User: A methionine sits on a helix beside a strand in my target, the Halobacterial output domain-containing protein. How does my 90-residue minibinder meet that site?

Target: MSDSSEDGPTYHYTFDPSLQDPVYDVVETIADLEGVEVDELPSVHETVDGMVDNVFSNPPAPEAQVEVSFTYAGYRIRLHQDGNATFIKVA

Starting binder: SYLKDLMEDIISRIAGPEYTVSVDTDNSILKIISKDVDFEFKLTNPTERWYAEFVLSAVYLFIEGAPEMKARRYALFDELERRVEEALNN

Co-folded model of the target and the binder:
């Protein structure tokens, strides 16, 4: 039996932060991965929501290459300021 | 390291005892960790001023996203902003 504590597959996406809030993209992506509706997922913690929004609404210079990582809904999510994202199922 | 210690001290008071805050100026990482939040920002090759300004922006929005004791947190943020600017200017 596999050790379920090891990292699962990594899912890769490219979001366009100029089109919509990256937190919304994260929630939609996990809903699709889990085969559920977005209202079946837990609410994003207010701190995560605010800080992710800050990175993408007021992005630093492209040379800075800011990357934010956080855990939500059983996934470890990594978002890069250029819109590239990875999701690793951890629970 | 003075800037690191300054920011960690004041940010920890803003965040409160339920959060652990790490400001790693050598690797340009900001971490905020609690039982509910495991949050990491990583920057590539920022200037010291740019890194400090980013941390200030992140902390300001942390206050906006967690409004408990809002007046106290804004007063601490004003102190943080002032002291960071002093440290950057000597």
């Amino acid at each position: 039996m596999s050790d379920s504590s090891e990292d699962g597959p990594t899912y890769h996406y490219t979001f366009d932060p100029s089109l919509q809030d990256p937190v919304y993209d994260v929630v939609e992506t996990i809903a699709d991965l889990e085969g559920v509706e977005v209202d079946e997922l837990p609410s994003v913690h207010e701190t995560v929501d605010g800080m992710v929004d800050n990175v993408f609404s007021n992005p630093p210079a492209p040379e800075a290459q800011v990357e934010v990582s956080f855990t939500y809904a059983g996934y470890r999510i990594r978002l890069h300021q250029d819109g590239n994202a990875t999701f690793i199922k951890v629970a | 390291s003075y800037l690191k210690d300054l920011m960690e001290d004041i940010i920890s008071r803003i965040a409160g005892p339920e959060y652990t805050v790490s400001v790693d100026t050598d690797n340009s990482i900001l971490k905020i960790i609690s039982k509910d939040v495991d949050f990491e920002f990583k920057l590539t090759n920022p200037t010291e001023r740019w890194y400090a300004e980013f941390v200030l922006s992140a902390v300001y929005l942390f206050i906006e996203g967690a409004p408990e004791m809002k007046a106290r947190r804004y007063a601490l943020f004003d102190e943080l902003e002032r002291r960071v600017e002093e440290a950057l200017n000597n």

Expert: Every structure and outcome here is a model's prediction rather than a measurement. The binder's third strand pairs with the target strand around E67 and S69. Binder F39 and F41, plus F62 from the second helix, gather around that methionine, target M51. This starting binder is our working design.

User: Binder K42 pairs backbones with target E67, and G65 grazes target T47. How do K42E and G65S together affect binding?

Expert: Predicted favourability goes down. S65 meets target E46 and hydrogen-bonds to T47. E42 keeps the pairing but puts a negative charge beside E67, a plausible cost, though neither edit is isolated.

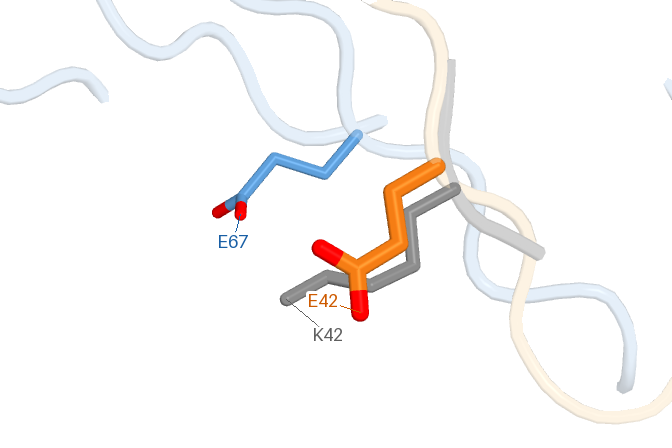
K42E beside target E67, with the old side chain gray, the new one orange and target residues blue. Only one of the repeated predictions is pictured each time, with dashes for its possible hydrogen bonds; only those that persist from model to model count as bonds in the text.

User: Binder E40 pairs backbones with target S69. Should we expect improvement from E40L?

Expert: No, expect no meaningful change. L40 pairs with target E67 instead, and binder F39 reaches target V55, suggesting the strand slides into a comparable fit.

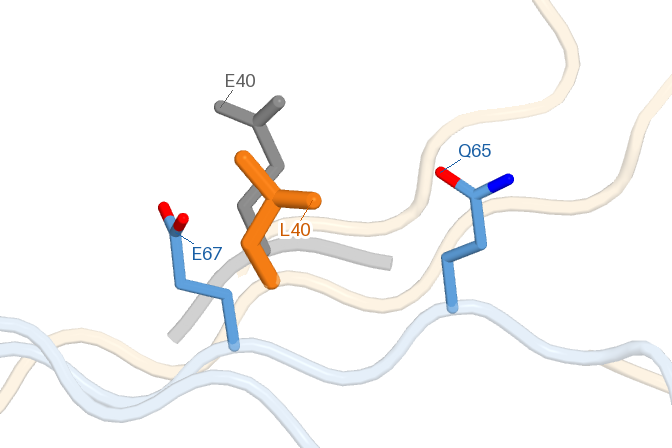
E40L near target Q65 and E67, with the old binder laid onto the new pose.

User: Should E40Y, at that same position opposite target S69, go forward?

Expert: No, it is predicted to undermine binding. Y40 also pairs with target E67 and rests against it. Since leucine tolerates that shift, the bulkier ring may be responsible.

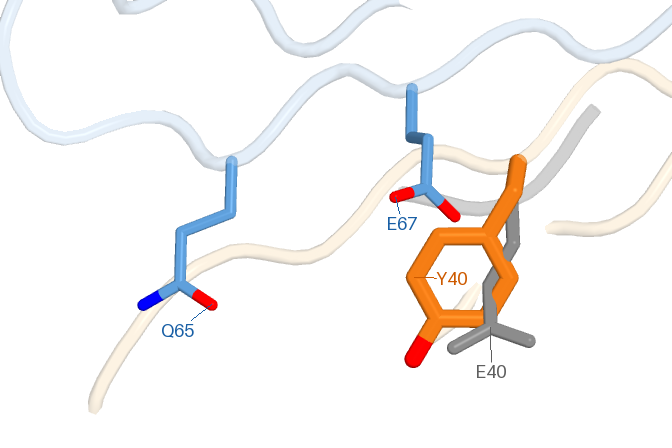
E40Y near target Q65 and E67, with the old binder laid onto the new pose.

User: Binder F62 lies against target M51. Does F62L outperform the working design?

Expert: No, predicted performance is on par. L62 only brushes target T47 and M51, but binder L61 now meets M51, perhaps compensating.

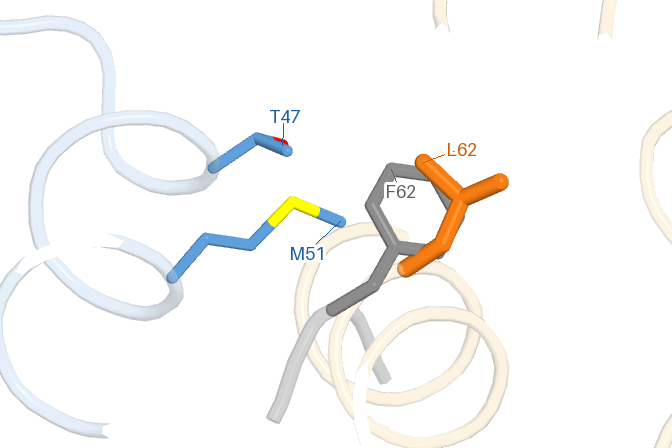
F62L beside target T47 and M51.

User: Binder A66, in a loop, has no lasting target contact. Does A66S strengthen, weaken or preserve binding?

Expert: It weakens it, by this prediction. Serine has no lasting contact either, so the contacts leave this unexplained.

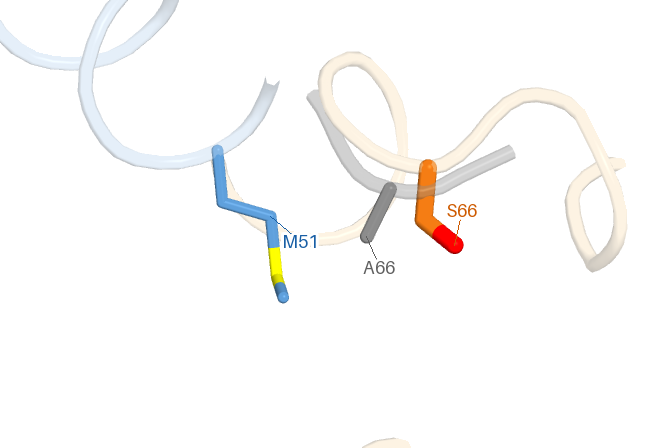
A66S and target M51, with the old binder laid onto the new pose.

User: Binder loop residue D36 skims target H45, while E40 pairs with target S69. Do D36A and E40M destabilize the association?

Expert: Yes, the modelled association becomes far less stable. No reliable pose emerges, so contacts cannot tell us which edit matters.

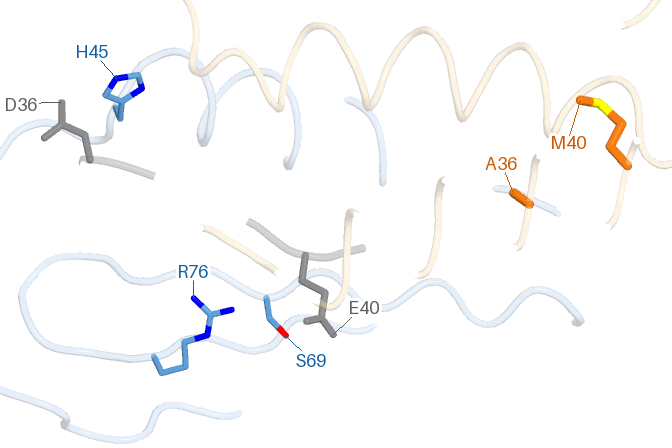
D36A and E40M laid onto the earlier pose, near target H45, S69 and R76.

User: Binder I32, on the second strand, grazes target M51. D38 makes a salt bridge and backbone hydrogen bond with target R76. How do I32M and D38N affect binding?

Expert: Computed favourability drops sharply, leaving the binder's placement uncertain. Neutral asparagine cannot form that salt bridge, a possible cause, although I32M may contribute.

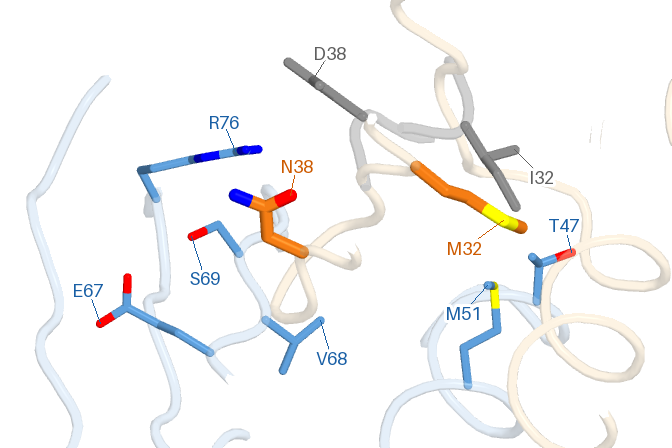
I32M and D38N laid onto the earlier pose, near target M51, S69 and R76.

User: Binder F39 nestles among target V48, M51, V52, V68 and F70. Should F39T improve things?

Expert: No, expect a decline. T39 only skims target V48, V68, S69 and F70, and is probably too small and polar for this hydrophobic pocket.

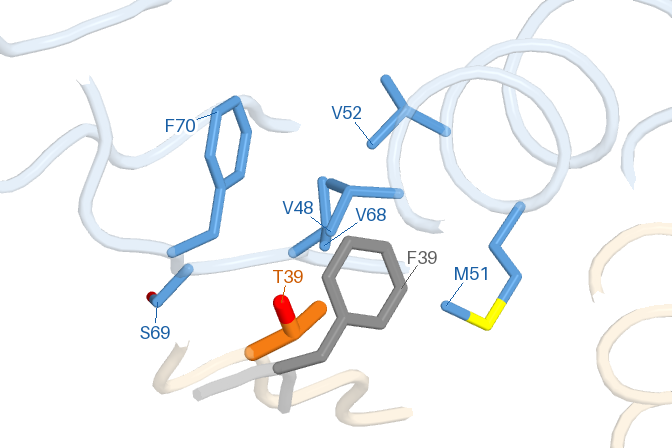
F39T among target V48, M51, V52, V68 and F70.

User: Should F39L, in that same pocket, go forward?

Expert: No, it is predicted to undermine binding severely, with no dependable pose. Hydrophobicity alone seems insufficient, and the ring's shape may matter. Why leucine fares worse than threonine is unclear.

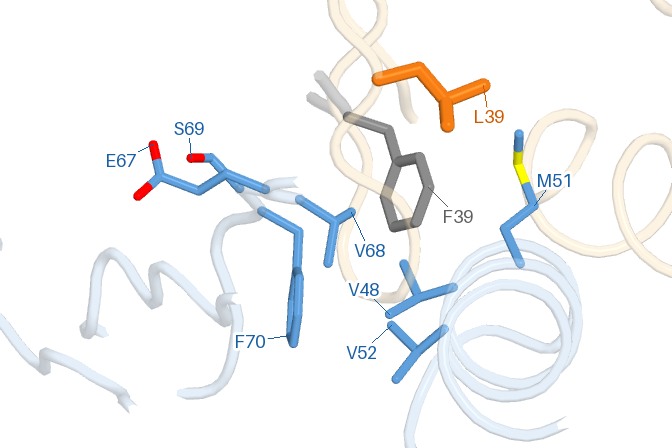
F39L laid onto the earlier pose, among target V48, M51, V52, V68 and F70.

User: Binder K42 pairs with target E67, and L43 rests on target V66. Does K42R with L43P outperform the working design?

Expert: No, it is predicted to underperform by far. Both new residues merely brush target E63, A64 and Q65. Proline lacks a backbone NH and likely disrupts the strand, though arginine's share is unknown.

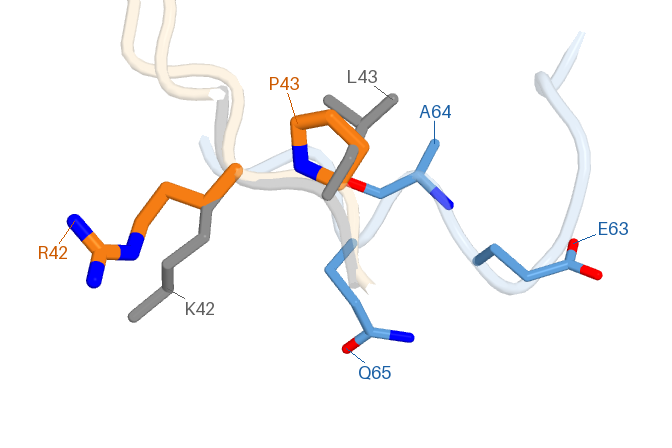
K42R and L43P near target E63, A64 and Q65, with the old binder laid onto the new pose.

User: Binder F41 touches target M51, V55 and V68, and F62 also meets M51. What is your estimate for F41L with F62Y?

Expert: Predicted binding is preserved. L41 settles against target V66, Y62 has no lasting contact, and binder A58 meets target M51. This hydrophobic patch seems able to repack.

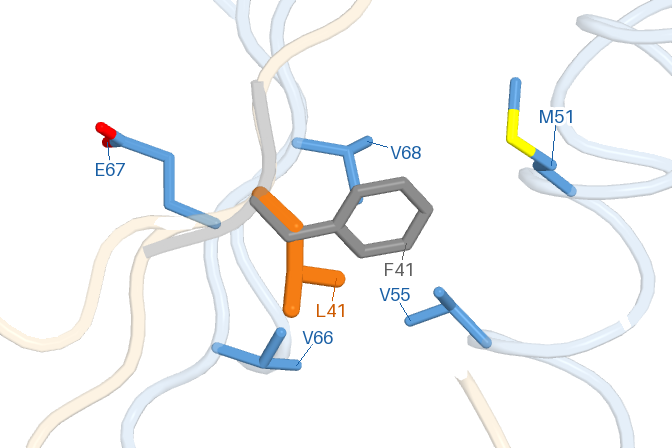
F41L among target M51, V55, V66 and V68.

User: Binder D38 bridges to target R76, and E40 pairs with target S69. Do D38Y and E40L make association less stable?

Expert: Yes, computed stability falls. The strand shifts, pairing Y38 with target S69 and L40 with target E67. Since E40L alone is neutral, D38Y and the lost salt bridge are the likelier cause.

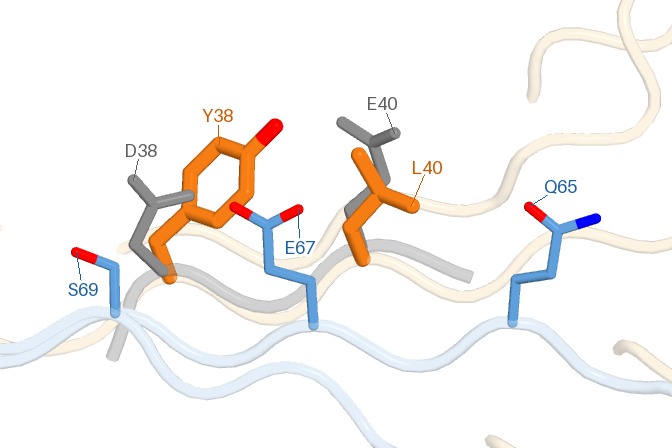
D38Y and E40L near target Q65, E67 and S69, with the old binder laid onto the new pose.

User: How does K42L, replacing the lysine paired with target E67, affect binding?

Expert: Predicted favourability falls steeply, and no trustworthy pose remains. Leucine could make the same backbone bonds, so the lysine side chain probably matters, perhaps through its charge near E67.

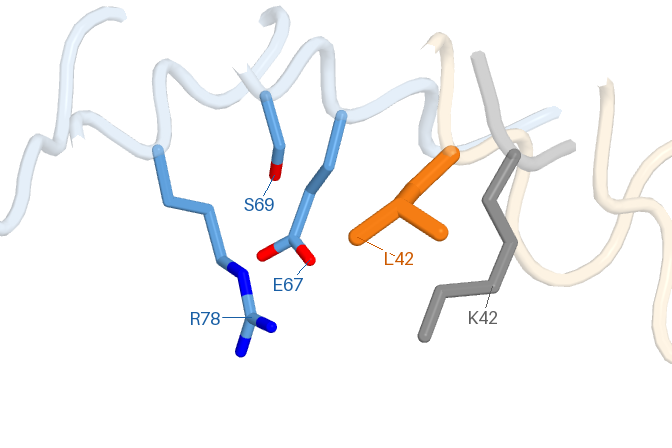
K42L with target E67, S69 and R78.

User: Binder F39 fills the pocket by target M51, and L43 covers target V66. Should we expect improvement from F39W with L43A?

Expert: No, expect a decline. W39 touches target T47, V48, M51 and F70 but misses V52 and V68, while A43 only grazes target A64 and Q65. An oversized ring, an undersized alanine or both could be responsible.

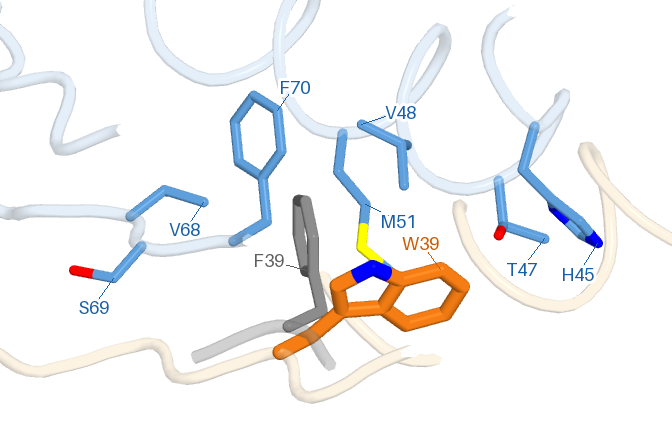
F39W among target T47, V48, M51, V68 and F70.

User: Binder F41 contacts target M51, V55 and V68, with L43 on target V66. Should F41D and L43W go forward?

Expert: No, they are expected to undermine binding greatly, and the pose is unresolved. Burying aspartate among hydrophobic residues is probably costly, and tryptophan may add crowding.

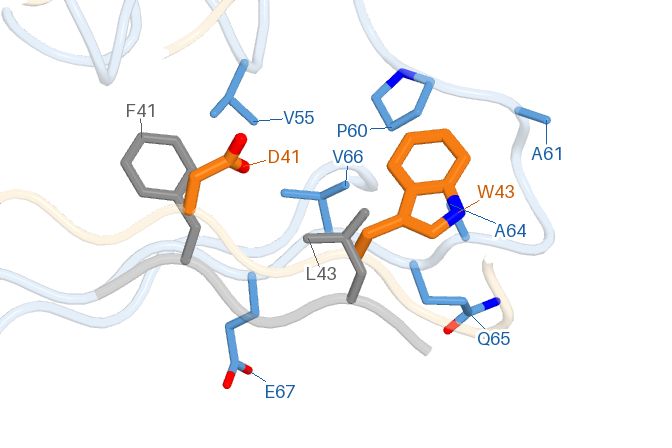
F41D and L43W laid onto the earlier pose, near target V55, P60 and V66.

User: On the binder's second helix, W50 rests on target A64 and F54 on target V66. Does W50E with F54T outperform the working design?

Expert: Yes, by a large predicted margin, so both edits enter the working design. T54 meets target V55, and binder Y19 and V37 reach target T47, though some contacts elsewhere disappear. E50 sits near the like-charged target E63, hardly an obvious benefit. Shedding bulky rings may let the helix settle better, but neither edit can take sole credit.

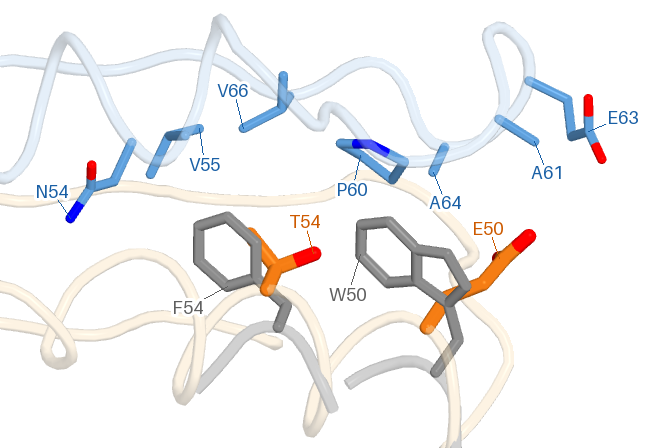
W50E and F54T near target V55, E63, A64 and V66.

User: Binder L61 now lies against target G50 and M51. Does L61G strengthen, weaken or preserve binding?

Expert: It strengthens it, by this prediction, and joins the working design. G61 only skims the target helix. Binder F62 regains target M51, P67 meets target E46, and D38 hydrogen-bonds to target T71, while Y19 and V37 leave target T47. Removing the side chain may let the helices fit more closely.

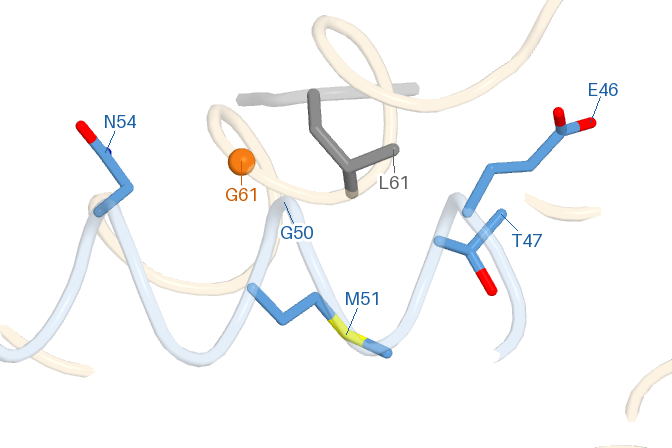
L61G facing target E46, T47, G50, M51 and N54.

User: Binder L43 still rests on target V66. Does L43V destabilize the association?

Expert: No, modelled stability is about the same, so the working design keeps leucine. V43 touches target A64, and binder T44 switches its backbone pairing from target A64 to Q65, apparently accommodating the smaller residue.

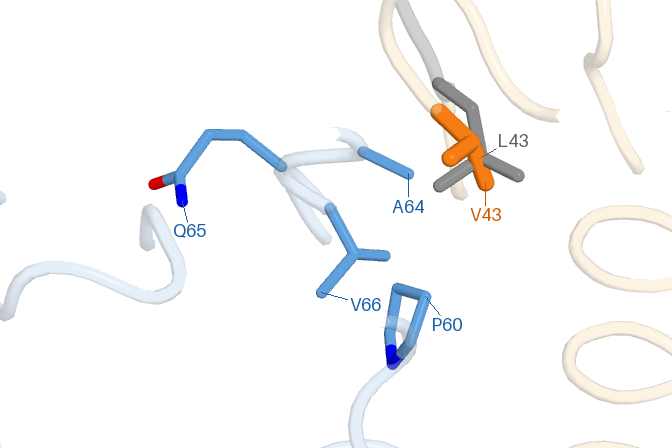
L43V near target P60, A64, Q65 and V66.

User: Binder loop residue V37 touches target H45 and V48. E40 pairs with target S69 and now also forms a salt bridge with R76. How do V37I and E40D affect binding?

Expert: Predicted favourability is essentially unaffected, and neither edit is kept. I37 and D40 retain those contacts, probably because each preserves the original chemistry.

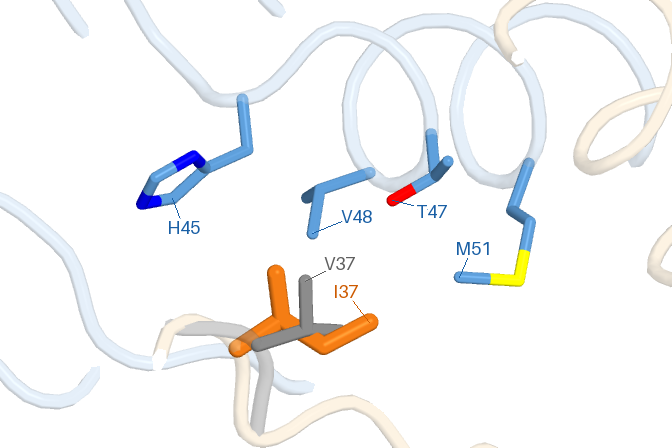
V37I near target H45, T47, V48 and M51.

User: Which design is best overall?

Expert: The one carrying W50E, F54T and L61G, which is predicted to bind far better than the start, with a confidently modelled interface.

Final binder: SYLKDLMEDIISRIAGPEYTVSVDTDNSILKIISKDVDFEFKLTNPTEREYAETVLSAVYGFIEGAPEMKARRYALFDELERRVEEALNN

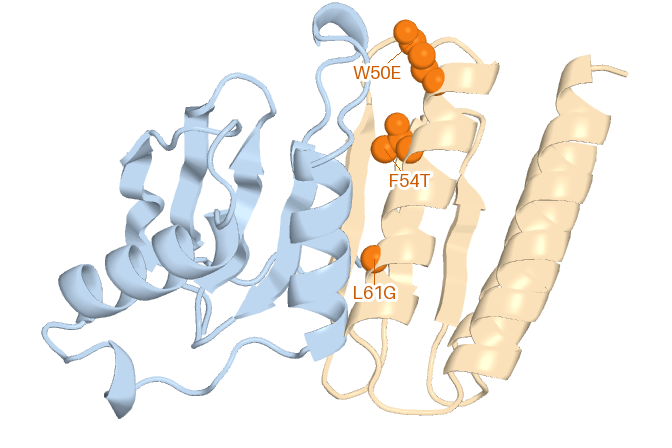
The final complex, with the target pale blue, the binder pale orange and side chains that differ from the start as orange spheres.

User: What does this target want from a binder?

Expert: The predictions favor a binder strand whose backbone, at positions 40, 42 and the adjoining 44, pairs with target S69, E67 and A64. Along it, they favor phenylalanine at 39 against target M51, V52 and V68, aspartate at 38 for target R76, and lysine at 42 beside target E67. Either acidic residue at binder 40 can also reach R76. Binder 41 and 43 suit hydrophobic side chains near target V66, with some latitude in size.

On the binder's second helix, they favor less bulk: glutamate at 50 together with threonine at 54, and glycine at 61 facing target G50 and M51. They disfavor replacing binder F39, D38 or K42, as well as tyrosine at 40 and serine at 66. Paired edits also caution against a charge at 41, or proline, alanine or tryptophan at 43.